# Nanobody mutations at the interface with a STAS domain

The target is a STAS domain-containing protein from Actinomycetes.

Target sequence: MGLAGARGVVRLVNTSGRGVLCLAGDVTEQVVAEFHTDHGREPHPVDAVDAGSVTAPSPAALDLVLDHLDAAARQGRVITVRRSPAVVRLLATARRT

Starting nanobody, numbered sequentially along the chain: QVQLVESGGALVQPGGSLRLSCAASGFILGFSSTRWYRQAPGKEREWVAGILDGFDFTKYEDSVKGRFTISRDDARNTVYLQMNSLKPEDTAVYYCAKLLFDVDGTHAKYWGQGTQVTVSS

Backbone model:
């Protein structure tokens, strides 16, 4: 965490029965841990992940997203994911064959 | 396609140790995570531990914290689960799974066939 990476947020937004996991800003391990403290460790039923405003994703942030994708798949739900340029870059650097 | 092969399951006495292996083969594109699950007779499959492939990030279900350790050998595409201080309630078929999340938003999950761990006196 640094001053240039102002503290991020993770929120659950529920509108008319549609759940969205929203991530924004500098999503550090501490930000994810605080989310778990507030909402429990169990993934929540969501229809989308909106990470379009993430400026710096941590590995913990990516793991949180994977948890929710996995939970949606187990429930047979179609889930959409919006990514920021920072998230796309991190995913690309994790690529392997 | 990704193929996963678990190994290392055995019959052990309470207090014993085992190391399970999850060897991955095939083309892996994008970000992935390897996770261990277990299923005891008559119970639903439950998550045990996870590691992000290529990162030093691990997590554990509460009942195994301090006893189990997940690790990886990236050169061999293998993830390990070291299980210490085993208890009868750890008896289960252990499965590894690999979750993939590609840069284009697609995702997939692959399972191994499972390896039996039995803890009995």

Nothing here comes from an experiment: the structures and all effects on binding are computed predictions.

## CDR1 and CDR2 along the target's helices

The first candidate, R35→Q/D102→N, changes CDR1 and CDR3 together and is predicted to impair binding severely. In the starting template, binder R35 forms salt bridges with target D63 and D67, one helical turn apart, while binder D102 only grazes target R83 and L91. The mutant cannot be placed reliably on the target. Loss of the positive charge at 35 is the likelier cause, although the two mutations are not tested separately.

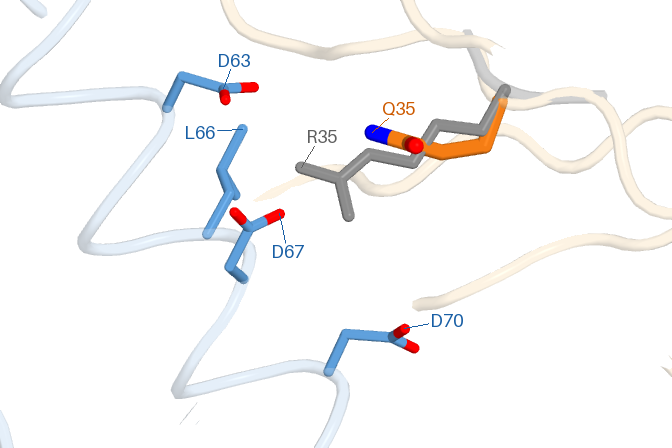
R35→Q overlaid on the template's pose near target D63, L66, D67 and D70, with the old side chain gray, the new one orange and target residues blue. In every panel, a dashed line is a polar contact in that particular model; the text counts only contacts that most of the models share.

F31→I, in CDR1, is expected to help. The phenylalanine lies against target L62, L66, L91 and A94, and the isoleucine keeps the three leucines while giving up A94. Nearby, binder L52 and F55 both gain contact with target L62, and L52 leaves target D63. A smaller hydrophobic side chain may let CDR2 settle against this leucine patch. This candidate becomes the template.

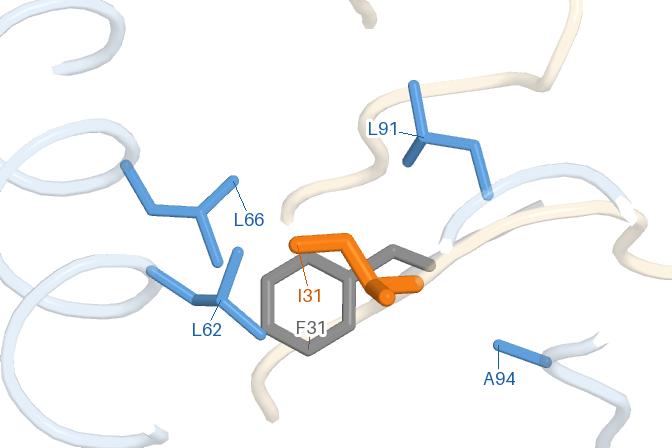
F31→I beside target L62, L66, L91 and A94.

With G30→V/R35→Y, both in CDR1, the modelled interface deteriorates sharply. Binder G30 sits at the fringe of target L91, A94 and R95, and R35 pairs with the two aspartates. No dependable pose emerges for the mutant. Tyrosine cannot replace those salt bridges, but valine might also strain the loop where glycine fits, so either mutation could contribute.

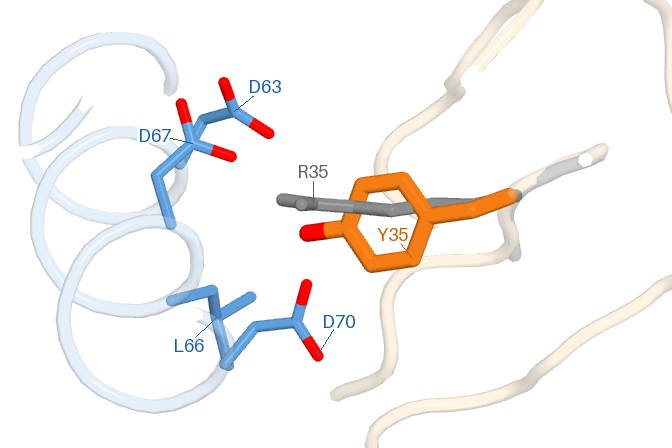
R35→Y overlaid on the template's pose, with target D63, L66, D67 and D70.

K59→H, in CDR2, is expected to hurt badly. The lysine forms salt bridges with target D63 and D67. Histidine still rests against D63 and hydrogen-bonds to it and to target R41, but both bridges disappear, as does the contact between binder F55 and target L62. Histidine is shorter and mostly neutral, which suggests that hydrogen bonds are a poor substitute for charge beside this acidic helix.

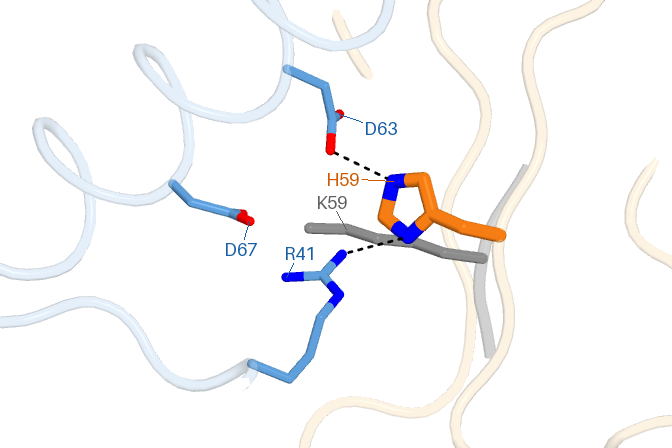
K59→H with target R41, D63 and D67.

The CDR1 mutation S32→E is predicted to impair binding. The serine hardly reaches target L66, whereas the glutamate forms a salt bridge with target R96, and binder I31 loses touch with L66. The contacts do not clearly explain the result. Possibly a larger, negative side chain near a hydrophobic and acidic surface costs more than the new bridge returns.

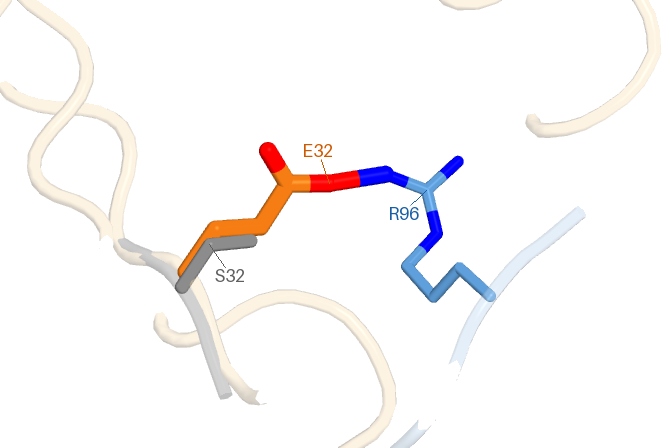
S32→E with target R96.

The modelled interface deteriorates with L52→I in CDR2. Leucine touches target P59 and L62, while isoleucine keeps P59 but exchanges L62 for D63. The two side chains are the same size, so shape is the probable cause: branching closer to the backbone seems to trade a hydrophobic partner for a charged one. The template still carries only F31→I.

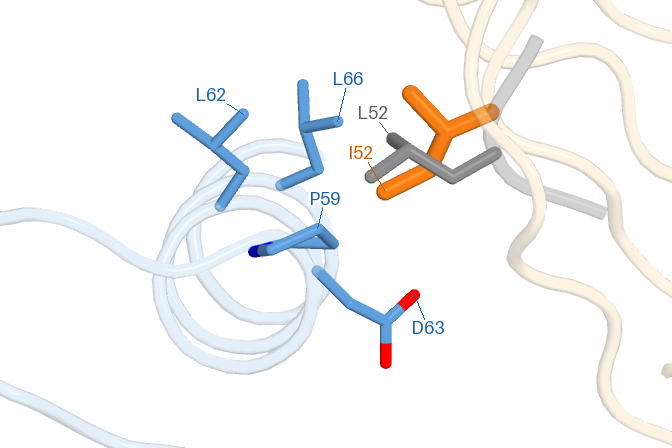
L52→I among target P59, L62, D63 and L66.

## CDR3 and the surroundings of the acidic helix

L99→W, in CDR3, is predicted to impair binding greatly. The leucine sits against target L66 and D70, while the tryptophan leaves L66 and spreads over L69, D70 and A73. Binder K109 also stops packing against target D70. The bulky indole may crowd this part of the helix, and a new backbone hydrogen bond between binder D104 and target R83 evidently does not compensate.

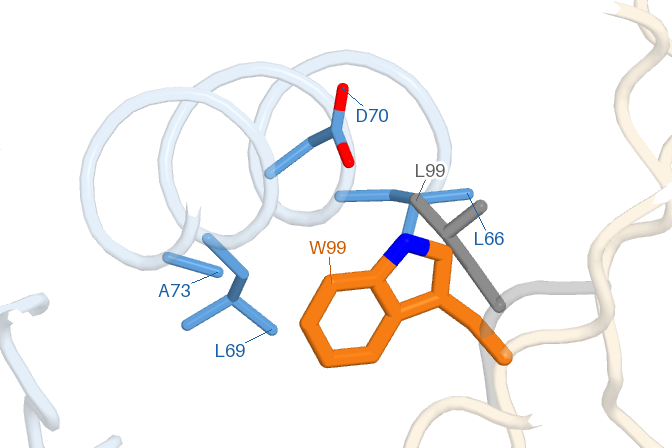
L99→W with target L66, L69, D70 and A73.

K59→R leaves predicted binding essentially unchanged. Like lysine, arginine at this CDR2 position bridges to target D63 and D67, though it also lies against the positively charged target R41. Taken with the histidine result, this suggests that the position needs a positive charge with enough reach, which either residue supplies. The template keeps lysine.

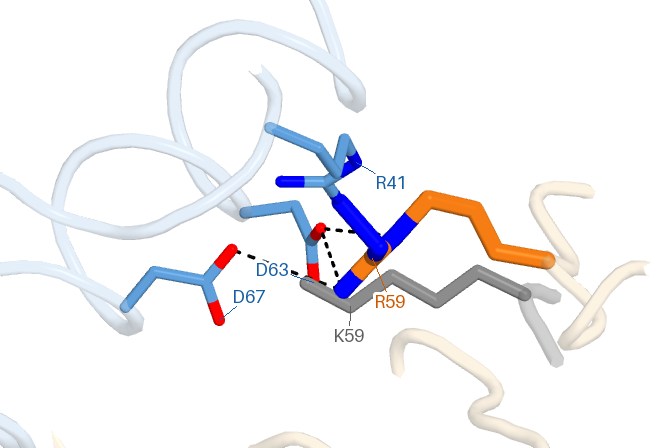
K59→R with target R41, D63 and D67.

F57→R, also in CDR2, is expected to hurt. The phenylalanine covers target P59, A60 and D63 at the start of the helix. Arginine retains these partners and adds salt bridges with target E29 and D63, so the contacts alone do not account for the loss. A flat ring may suit the proline and alanine better than a flexible, charged chain that must shed water to lie there.

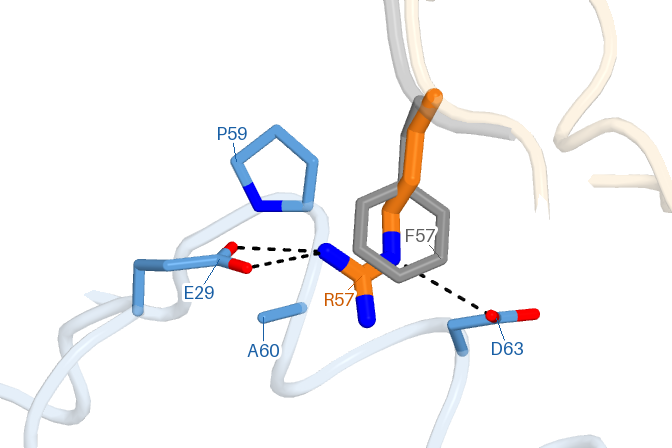
F57→R beside target E29, P59, A60 and D63.

The modelled interface is about as good with L99→V as without it. Valine keeps the leucine's contacts with target L66 and D70 and adds L69, while binder R35 gains a salt bridge with target D70. This CDR3 site appears to accept a smaller aliphatic residue much more readily than tryptophan. The mutation is not carried forward.

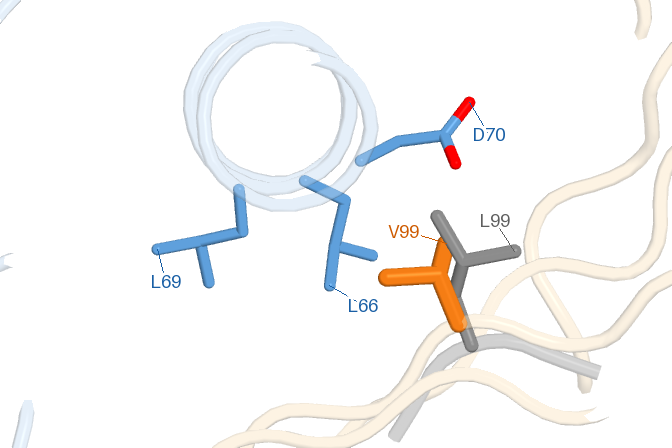
L99→V with target L66, L69 and D70.

Further along CDR3, V103→I is expected to make little difference. Both residues make a backbone hydrogen bond to target R83 and lean on target L91 and A92. That bond does not involve the binder's side chain, and the extra carbon finds no new partner, which may be why nothing is gained. Valine stays.

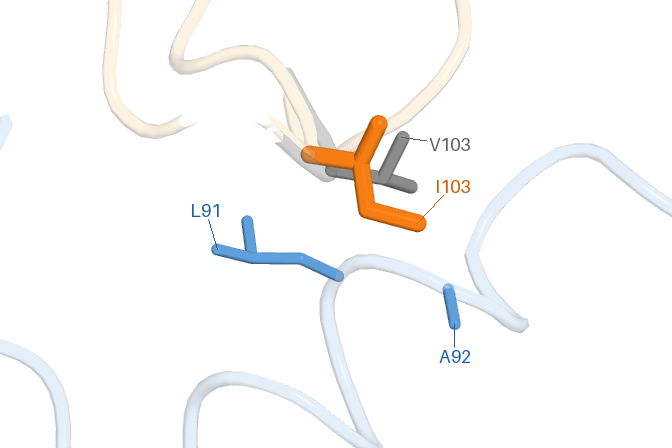
V103→I against target L91 and A92.

R35→E/F55→P, spanning CDR1 and CDR2, is predicted to impair binding drastically. In the template, R35 pairs with target D63 and D67, and F55 covers target P59 and L62. The mutant has no trustworthy placement from which to read contacts. Glutamate would probably repel the aspartates, and proline removes an aromatic ring while constraining the loop. Every candidate lacking R35 fares very poorly, though each also carries a second mutation.

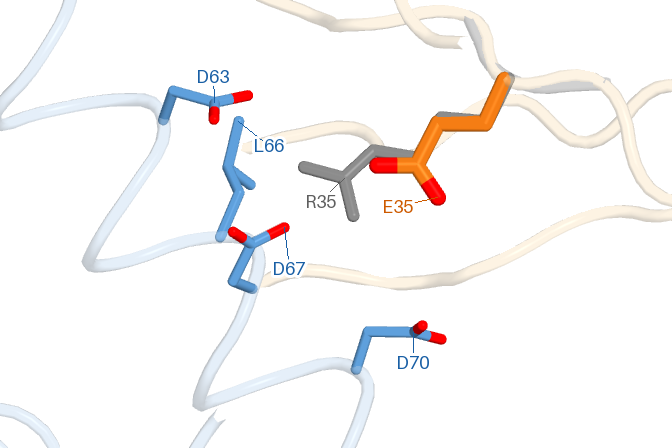
R35→E overlaid on the template's pose, near target D63, L66, D67 and D70.

H107→Y, in CDR3, is predicted to improve binding. Histidine contacts only target L69, whereas tyrosine lies along L66, L69, D70 and A73 and hydrogen-bonds to D70. It seems well matched to this mixed surface, offering a ring to the nonpolar residues and a hydroxyl to the acid. Binder I31 and L99 lose contact with target L66, while binder I28, L29 and I31 pick up target T97, R96 and L90, respectively. The template now carries F31→I/H107→Y.

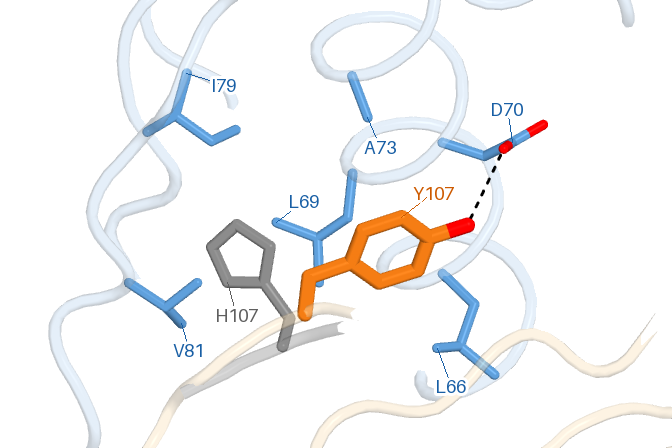
H107→Y with target L66, L69, D70, A73, I79 and V81.

With S33→R in CDR1, the modelled interface deteriorates markedly. The serine makes only glancing contact with target D63 and L66. Arginine forms salt bridges with target D63, D67 and D70, hydrogen-bonds to the D63 backbone and rests on L66. These contacts look favorable, but binder K59 no longer packs against D63, and binder I28 and L29 lose the target's tail. One interpretation is that another large cation crowds a site already served by binder R35 and K59. Serine is retained.

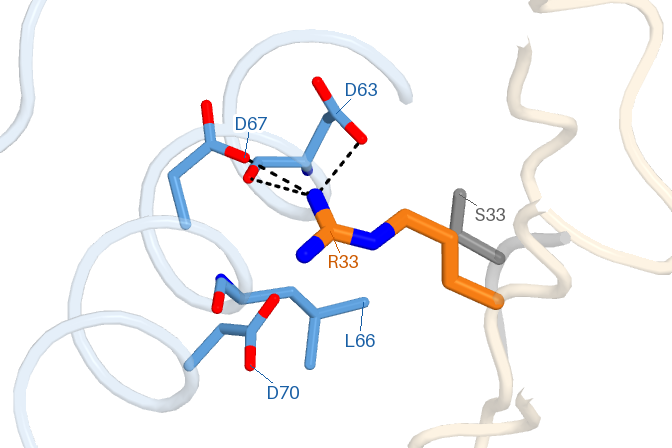
S33→R facing target D63, L66, D67 and D70.

## The flanks at target P59 and V81

F55→Y, in CDR2, is expected neither to help nor to hurt. Either ring sits against target P59 and L62, and the added hydroxyl makes no hydrogen bond to the target. Binder L29 loses target R96 at no apparent cost. The shared ring probably does the work here, and the template keeps phenylalanine.

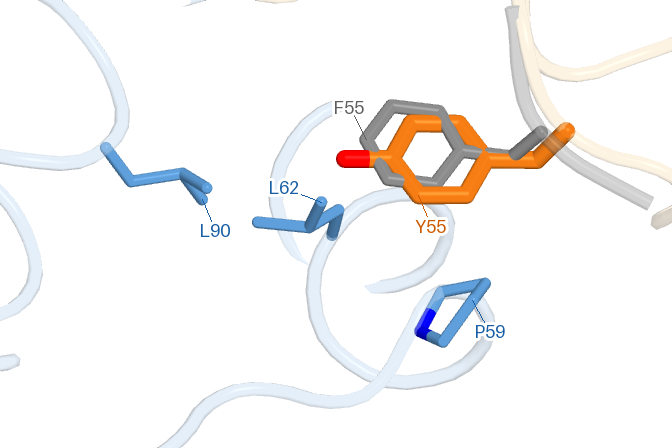
F55→Y beside target P59, L62 and L90.

With F101→L/D102→I in CDR3, the modelled interface improves. Binder F101 contacts target L69, V81, R83 and L91, of which leucine keeps V81 and L91. Position 102 only skims target L91 before and after. Binder D104 gains a backbone hydrogen bond to target R83, and the backbones of binder G105 and target V81 now hydrogen-bond to each other. Less bulk at 101, loss of the charge at 102, or both may let the loop lie closer. Neither mutation can be credited alone, and both are kept.

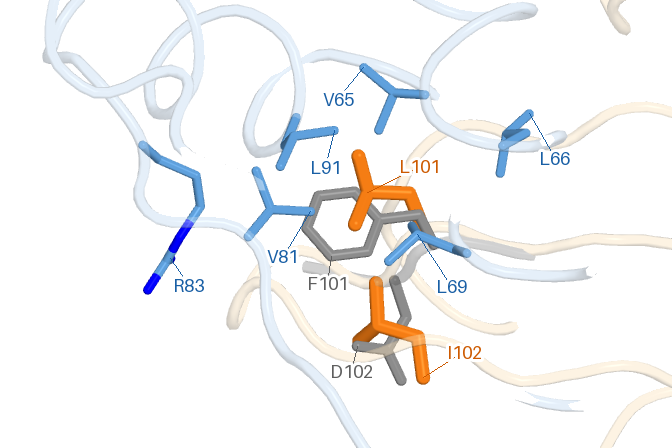
F101→L/D102→I with target V65, L66, L69, V81, R83 and L91.

## The interface as a whole

The best design overall carries F31→I/F101→L/D102→I/H107→Y. It is predicted to bind far better than the starting nanobody, and its interface is modelled with confidence.

Final sequence: QVQLVESGGALVQPGGSLRLSCAASGFILGISSTRWYRQAPGKEREWVAGILDGFDFTKYEDSVKGRFTISRDDARNTVYLQMNSLKPEDTAVYYCAKLLLIVDGTYAKYWGQGTQVTVSS

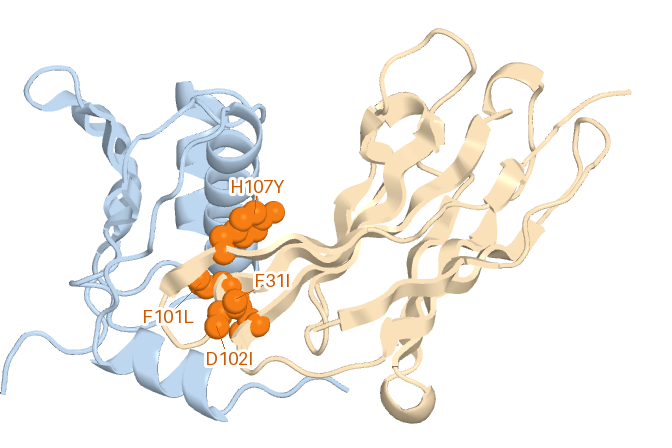
The final complex, with the target pale blue, the binder pale orange and side chains that differ from the start as orange spheres.

Opposite the target's acidic helix, the predictions favor well-placed positive charge: binder R35 and lysine or arginine at 59 for target D63 and D67, with binder K109 meeting target D70. Tyrosine is preferred to histidine at binder 107, where it serves both D70 and the nonpolar residues around it.

Around target P59, L62 and L91, they favor hydrophobic side chains of particular shapes: isoleucine at binder 31, leucine at 52, phenylalanine or tyrosine at 55, and phenylalanine at 57. CDR3 does well with modest aliphatic residues, namely leucine or valine at 99, the L101/I102 pair, and valine or isoleucine at 103, alongside backbone hydrogen bonds to target V81 and R83.

The predictions argue against removing the positive charge at binder 59 and probably at 35, and against tryptophan at 99 or isoleucine at 52. They also disfavor glutamate at 32 and arginine at 33 or 57: each adds salt bridging to the target, yet each is expected to weaken binding.